Binder design against a PhnB-like domain-containing protein

A methionine on one of the target's helices is the most distinctive residue of this site, where two helices of the binder close around it. The target is a PhnB-like domain-containing protein, and the binder is an 87-residue minibinder. All structures and binding effects here are computational predictions, with no experimental measurements behind them.

Target sequence: MTKLMTCLWFDDRIDEAIRFYTATFRDSRVVHIVRQGPDSAAFTAVLELAGQQIFLLNGGPQFKFTEATSIMIECDGQEEVDYYWNALTTNGGTESMCGWCKDKFGFSWQVVPKQIYETVLGPDKDGAGRAMQAMMSMGKLIVADLERAYAGN

Starting binder: SEEEEDEGLSAEEQEARMQKKADKFRAAMKQLRKRLKESGDSEEAEEIRQAQLALAMDFMGTLARFKKRVGPSEEFLKKLIREFLED

Predicted starting complex, target first:
Amino acid sequence: MTKLMTCLWFDDRIDEAIRFYTATFRDSRVVHIVRQGPDSAAFTAVLELAGQQIFLLNGGPQFKFTEATSIMIECDGQEEVDYYWNALTTNGGTESMCGWCKDKFGFSWQVVPKQIYETVLGPDKDGAGRAMQAMMSMGKLIVADLERAYAGN
Amino acid sequence: SEEEEDEGLSAEEQEARMQKKADKFRAAMKQLRKRLKESGDSEEAEEIRQAQLALAMDFMGTLARFKKRVGPSEEFLKKLIREFLED
């Protein structure tokens, strides 16, 4: 069976990244850490985050994260949206628009409530249009506001 | 970058370029709607709906960044949203 693993290239911060991602994603574990030198700083690591394996590398400053690559977190309701949004955007992260954000390492995420399927992608096209218009004014997505817009209230 | 793409363009030219991008999103969403209608089982339908979610998030992110960068009229933004949802 072919197996894939996403690689994230960091300048020199993967010790911090390991702690951050494993604290953020409760269903997570450290699979491997490769350490170098007498101080045993991490050089590479493999994490499993919500069932997905991710390879981390301290590869130096030549590459930077952009919005060209992102991971979408599909959330169950507003409480889960609030949790991930806060965890990703505080202490050095950056809020962006329409559910997009960057963590403190500059890696892009989309924090999305499953209620998008019933509002922005809902069967009433006028309601979906109102929900999209409401979404244009959001950073963190607000389920109640999407639902209210969809309904016409 | 989107900023570099629009450097030196008039507002009309910037809106024309965004219209072309929006037309691509609309065409892709139209294809996904057709495939969803034709889907034969719930697993395939779920995968198509996830693709629709990803496409909508990309469209909305693109549109919001355009709004912030260029400041187009509200009517232009509403038109693009309506067109994305039609078909």

That methionine is target M132, touched by binder M60 on helix 3 and I81, F84 and L85 on helix 4. Helix 3 also crosses target M72, M97, W100, Y117 and L121. Swaps are always in the binder, and each design is made from the baseline, the best design up to that point.

E86D shortens an acidic residue in the binder's tail that only grazes target K125. With this swap, predicted association seems to hold. D86 forms a salt bridge with that lysine, but an exposed charge pair competes with water and probably adds little. The baseline is unchanged.

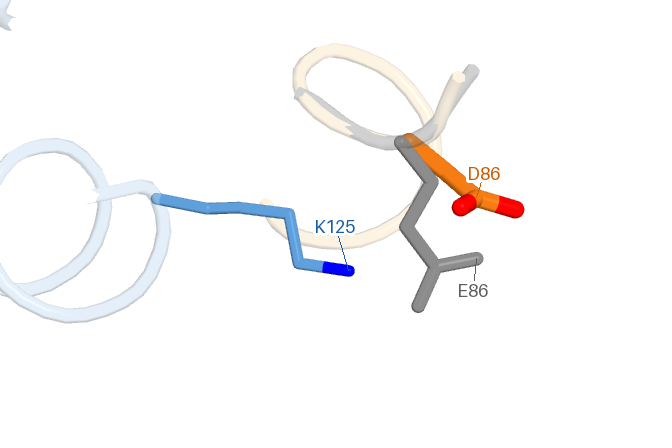
E86D beside target K125, with the old side chain in gray, the new one in orange and target residues in blue. Each close-up shows one of several predicted models, with close polar atoms joined by dashes; a bond that most other predictions lack is treated as absent in the text.

G61Y adds an aromatic side chain on helix 3, where glycine hardly reaches target C98 and W100. If it is made, binding is predicted to be better. Y61 lies against target M97 and W100 and hydrogen-bonds to target S96. Binder L53 also reaches target E74, while binder M57 loses its backbone hydrogen bond to W100 and binder K68 leaves M97. Tyrosine likely covers surface that glycine leaves bare, and it is more at home in a helix. This design becomes the baseline.

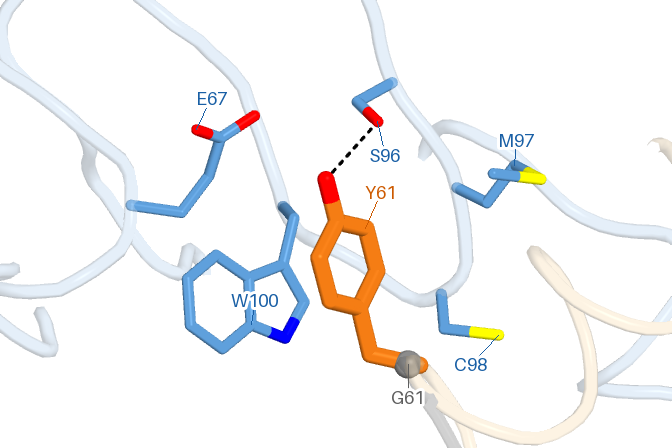
G61Y with target S96, M97, C98 and W100.

The next design combines L53V, Y61W and K78R. L53 sits among target M72, E74, V112, I116 and Y117, Y61 meets target S96, M97 and W100, and K78 rests on target Q133. The variant is predicted to bind more weakly than the baseline and is dropped. V53 reaches only I116 and Y117, W61 lacks the bond to S96, and R78 keeps Q133. Binder R49 also loses its hydrogen bonds to the target backbone. Any of these losses could contribute.

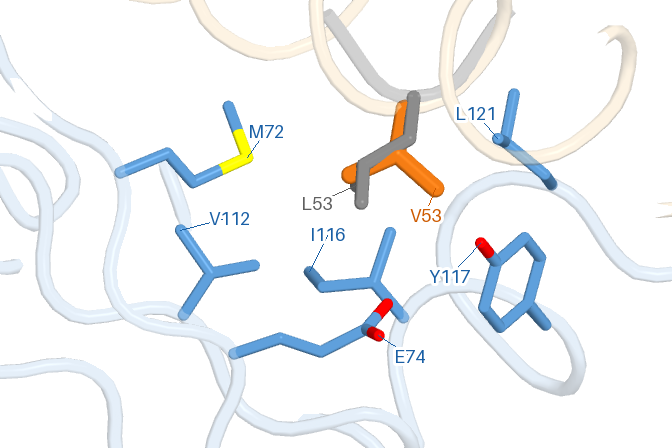
L53V with target M72, V112, I116 and Y117.

E46A, Q50R and A56V all lie on helix 3. E46 has no lasting contact, Q50 brushes target Y117, and A56 falls just short of target V120 and L121. Swap them in and the predicted binding ends up stronger. A46 stays clear of the target, R50 forms a salt bridge with target E74, and V56 settles against V120 and L121. Binder F59 now meets target M132. Charge pairing and a closer fit could both help, but no single swap can be credited. All three join the baseline.

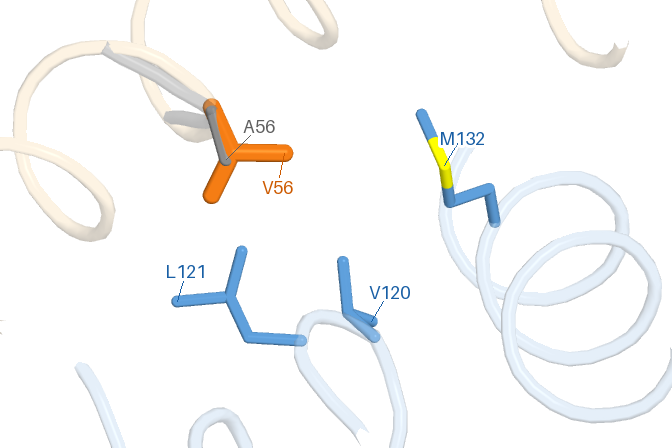
A56V with target V120, L121 and M132.

L53Y, Y61D and F84N alter the leucine beside target M72 and V112, the tyrosine on target M97 and W100, and the phenylalanine on target M132. With these swaps, predicted association deteriorates sharply, and the design is discarded. It has no reliable modelled placement, so its contacts cannot be read. Crowding at 53 and small polar groups facing nonpolar surface at 61 and 84 are plausible causes.

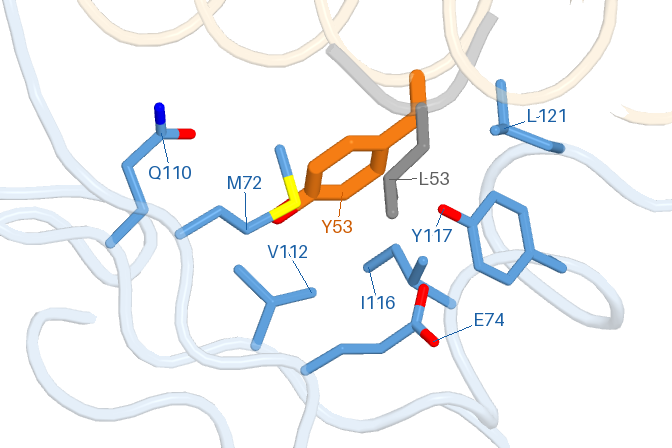
L53Y with target M72, E74, V112, I116 and Y117.

K78Q removes a charge from the helix 4 residue resting on target Q133. If it is made, predicted binding is comparable. Q78 keeps the contact, which suggests that it needs no positive charge. The baseline retains lysine.

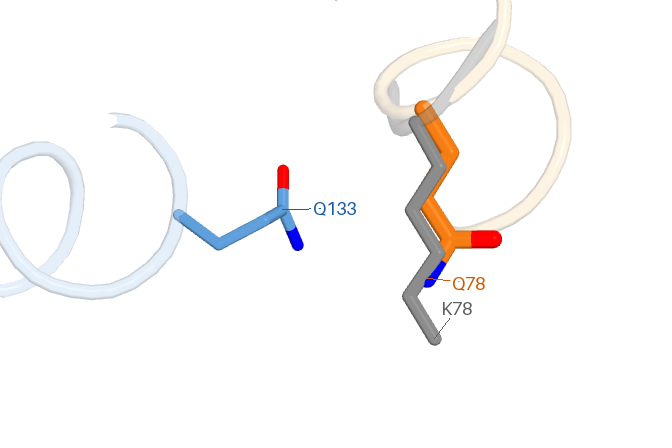
K78Q beside target Q133.

R49M, L53W and V56M come together. R49 lies along target Y117 and hydrogen-bonds to the backbone of Y117 and L121, L53 fills the hollow by target M72 and V112, and V56 touches target V120 and L121. This variant is the weaker binder in prediction and is not kept. M49 cannot make arginine's hydrogen bonds, and W53 trades M72 and V112 for target K114. M56 gains target I116 and M135, but the added reach apparently does not make up for the losses.

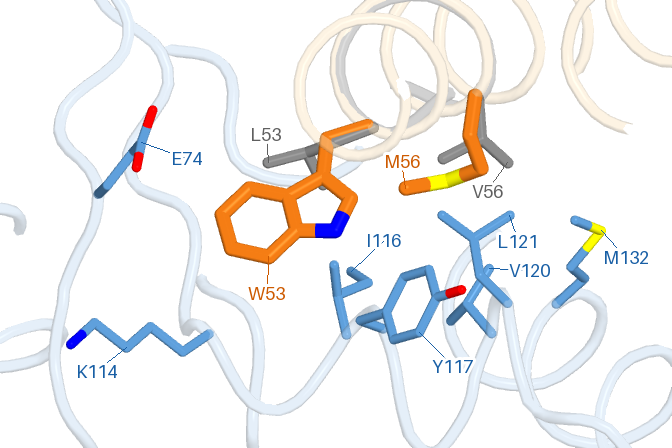
L53W and V56M with target K114, I116, Y117, V120 and L121.

A54H enlarges a helix 3 residue that skims target M72. Swap it in and the binder is expected to bind much like the baseline. H54 now leans on M72, so there seems to be room here but little to gain from histidine. Alanine stays.

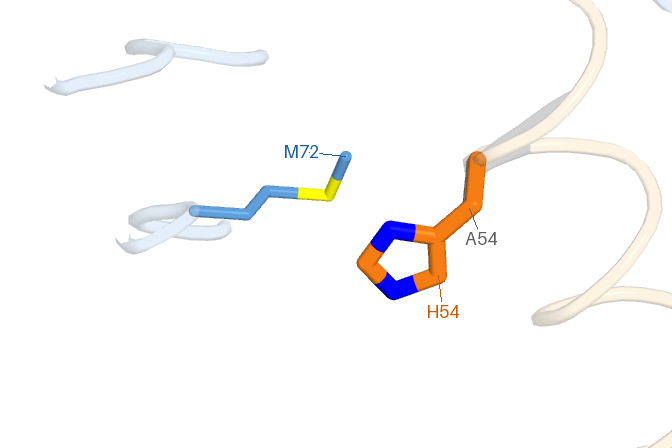
A54H beside target M72.

E15K on helix 2, with E74P and E83Q on helix 4, replaces binder glutamates that have no persistent target contact. With these swaps, predicted association seems to hold. The new residues also stay off the target, which likely explains the tolerance. A salt bridge from binder D87 to target K125 disappears at no evident cost. The baseline stands.

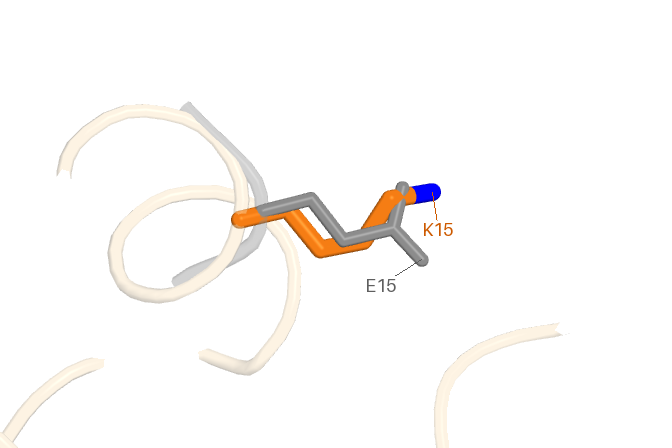
E15K, with no target residue close enough to draw.

E15M puts a nonpolar side chain at the same outlying helix 2 position. If it is made, binding is expected to be comparable, and the baseline remains. M15 does not engage the target either. Binder R50 loses its salt bridge with target E74, hinting that this pair is not essential.

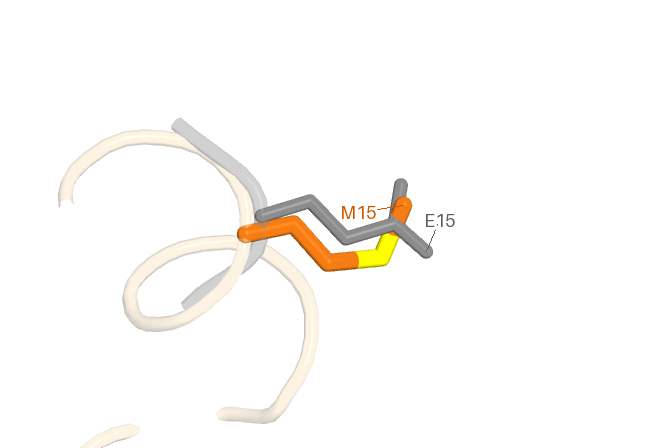
E15M, with no target residue near enough to be shown.

R33W, R49F and L53Y introduce aromatic rings. R33, on helix 2, sits near the like charge of target K125, R49 bonds to the target backbone at Y117 and L121, and L53 occupies its hollow. The variant is predicted to be far weaker and is set aside. W33 reaches target Y117 and L121, but F49 loses the hydrogen bonds and Y53 keeps only target M72 and Y117. Binder Q52, V56 and M57 also shed contacts, as though the rings were propping helix 3 out of place.

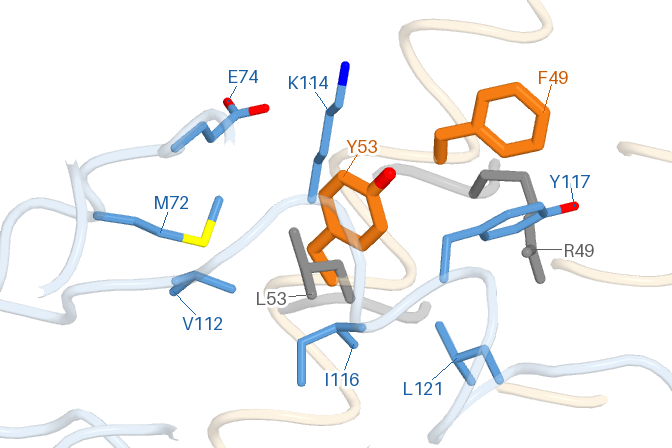
L53Y and R49F with target M72, V112, I116, Y117 and L121.

V56A restores the original alanine where valine touches target V120 and L121. Swap it in and predicted binding ends up about level with the baseline. A56 scarcely reaches either residue, and binder F59 lets go of target M132. Valine alone therefore seems not to explain the earlier gain, which may owe more to E46A, Q50R or the combination. V56 stays in the baseline.

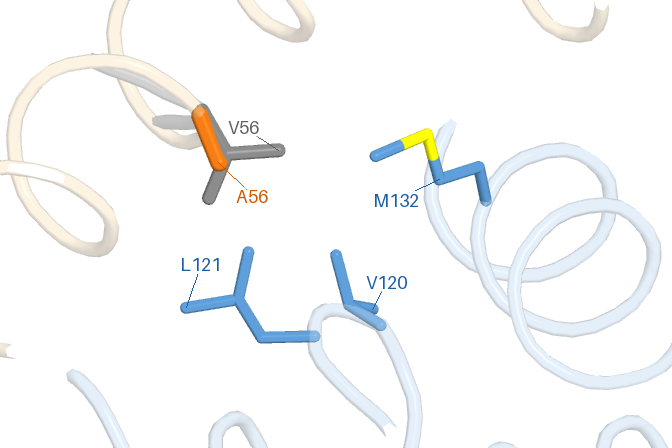
V56A with target V120, L121 and M132.

R65I changes a helix 3 residue that lies against target M97. With this swap, predicted association seems to hold. I65 keeps the contact, so the carbon portion of either side chain probably suffices. Arginine is retained.

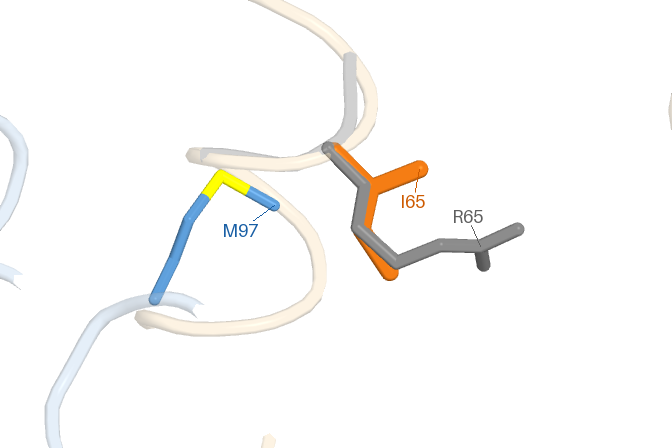
R65I beside target M97.

R49W, Y61I and K67I replace the arginine bonded to the target backbone, the tyrosine bonded to target S96, and a lysine lying on target M136. If they are made, predicted binding is poorer, and the baseline is kept. The new side chains preserve the nonpolar contacts, but the hydrogen bonds from 49 and 61 are gone, and binder L77 leaves M136. Nonpolar contact alone may be an inadequate substitute for those bonds.

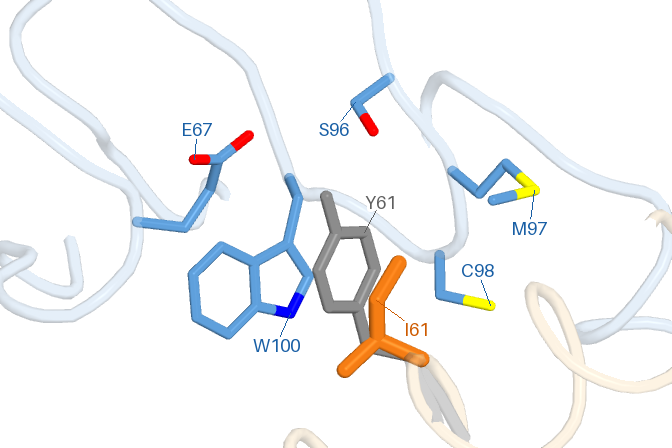
Y61I with target S96, M97 and W100.

L53A, D58N and L63Y act on the leucine in the hollow, an aspartate at the fringe of target W100 and Q110, and a leucine on target M136. The variant is computed to be the weaker binder and goes no further. N58 and Y63 behave much like their predecessors, while A53 touches only target Y117. Binder M57 loses target M72, though it gains I116 and a backbone bond to W100, and the R50 salt bridge lapses. An underfilled hollow is a likely cause, but this design does not isolate it.

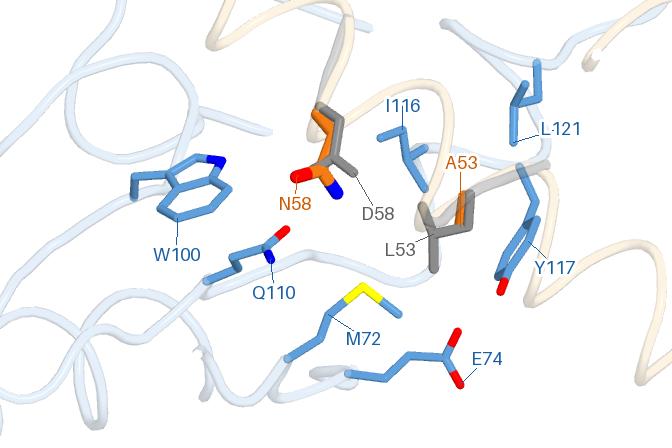
L53A and D58N with target M72, W100, Q110, I116 and Y117.

R33W, R50K and L63K change the arginine near target K125, the arginine paired with target E74, and the leucine on target M136. Swap them in and predicted binding ends up far weaker, so the design is rejected. Its position on the target is too uncertain for contacts to explain the result. A charge against M136 may be costly, and R33W, shared with another much weaker design, is also suspect.

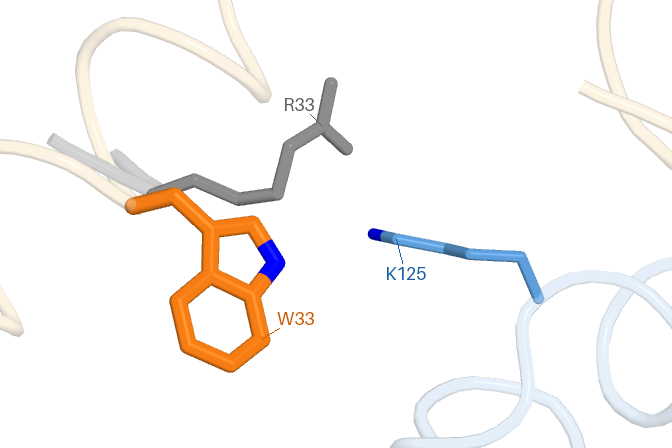
R33W near target K125, with the variant laid onto the baseline's pose.

Q52M, K67L and L85Y alter residues touching, in turn, target L121, M136, and A128 with M132. The L85 backbone also hydrogen-bonds to target K125. With these swaps, predicted association deteriorates. M52 and L67 keep their partners, while Y85 adds contact with target K125 and G129 and bonds to the target backbone at V120 and A128. Binder Y61 gains target E67, but binder R49 loses its bond to L121 and R50 its salt bridge. Those losses may outweigh the gains, though the contacts leave the cause unclear. The baseline stays.

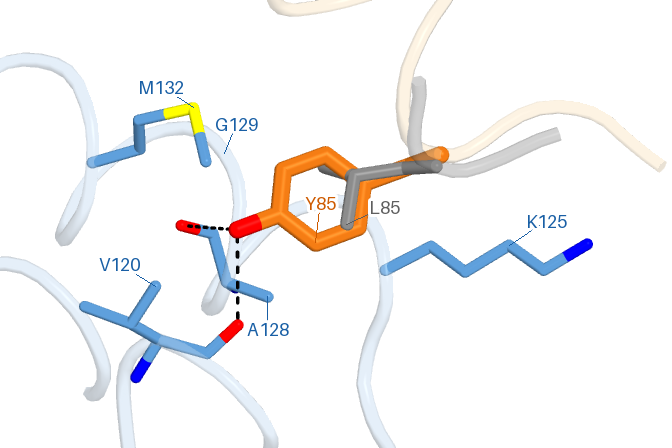
L85Y with target V120, K125, A128, G129 and M132.

The best design overall carries E46A, Q50R, A56V and G61Y. It is predicted to bind far better than the starting binder, with a confidently modelled interface.

Final binder: SEEEEDEGLSAEEQEARMQKKADKFRAAMKQLRKRLKESGDSEEAAEIRRAQLALVMDFMYTLARFKKRVGPSEEFLKKLIREFLED

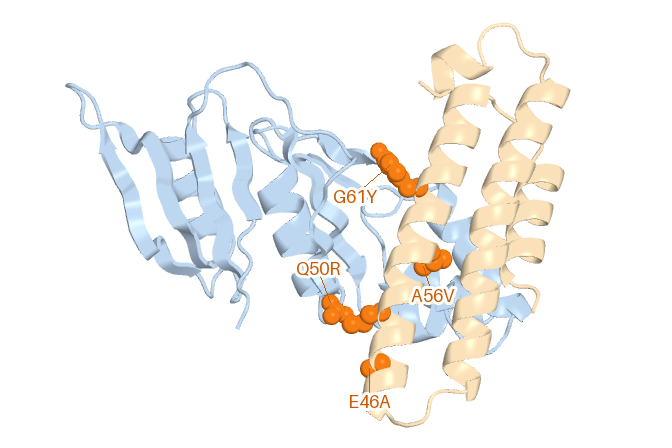
The final complex, with the target in pale blue, the binder in pale orange and side chains that differ from the start as orange spheres.

The predictions favor a fitted nonpolar core bordered by hydrogen bonds. Tyrosine at binder 61, covering target M97 and W100 and bonding to S96, is the only gain traced to a single swap. Leucine at 53 suits the hollow by target M72, V112 and I116, and arginine at 49 suits the backbone of target Y117 and L121. Every design replacing either is predicted weaker, though always with other swaps present. Binder M57, M60, L63, I81, F84 and L85 supply nonpolar cover for target M132, M135 and M136, mostly without being tested individually.

The predictions also favor A46 and R50, the latter facing target E74, though their contributions are not separated. Position 56 accepts alanine or valine, and 15, 54, 65, 78 and 86 tolerate the swaps tried. The modelled results argue against shrinking or enlarging 53, giving up the hydrogen bonds at 49 and 61, and, more tentatively, placing tryptophan at 33 or polar residues at 63 and 84.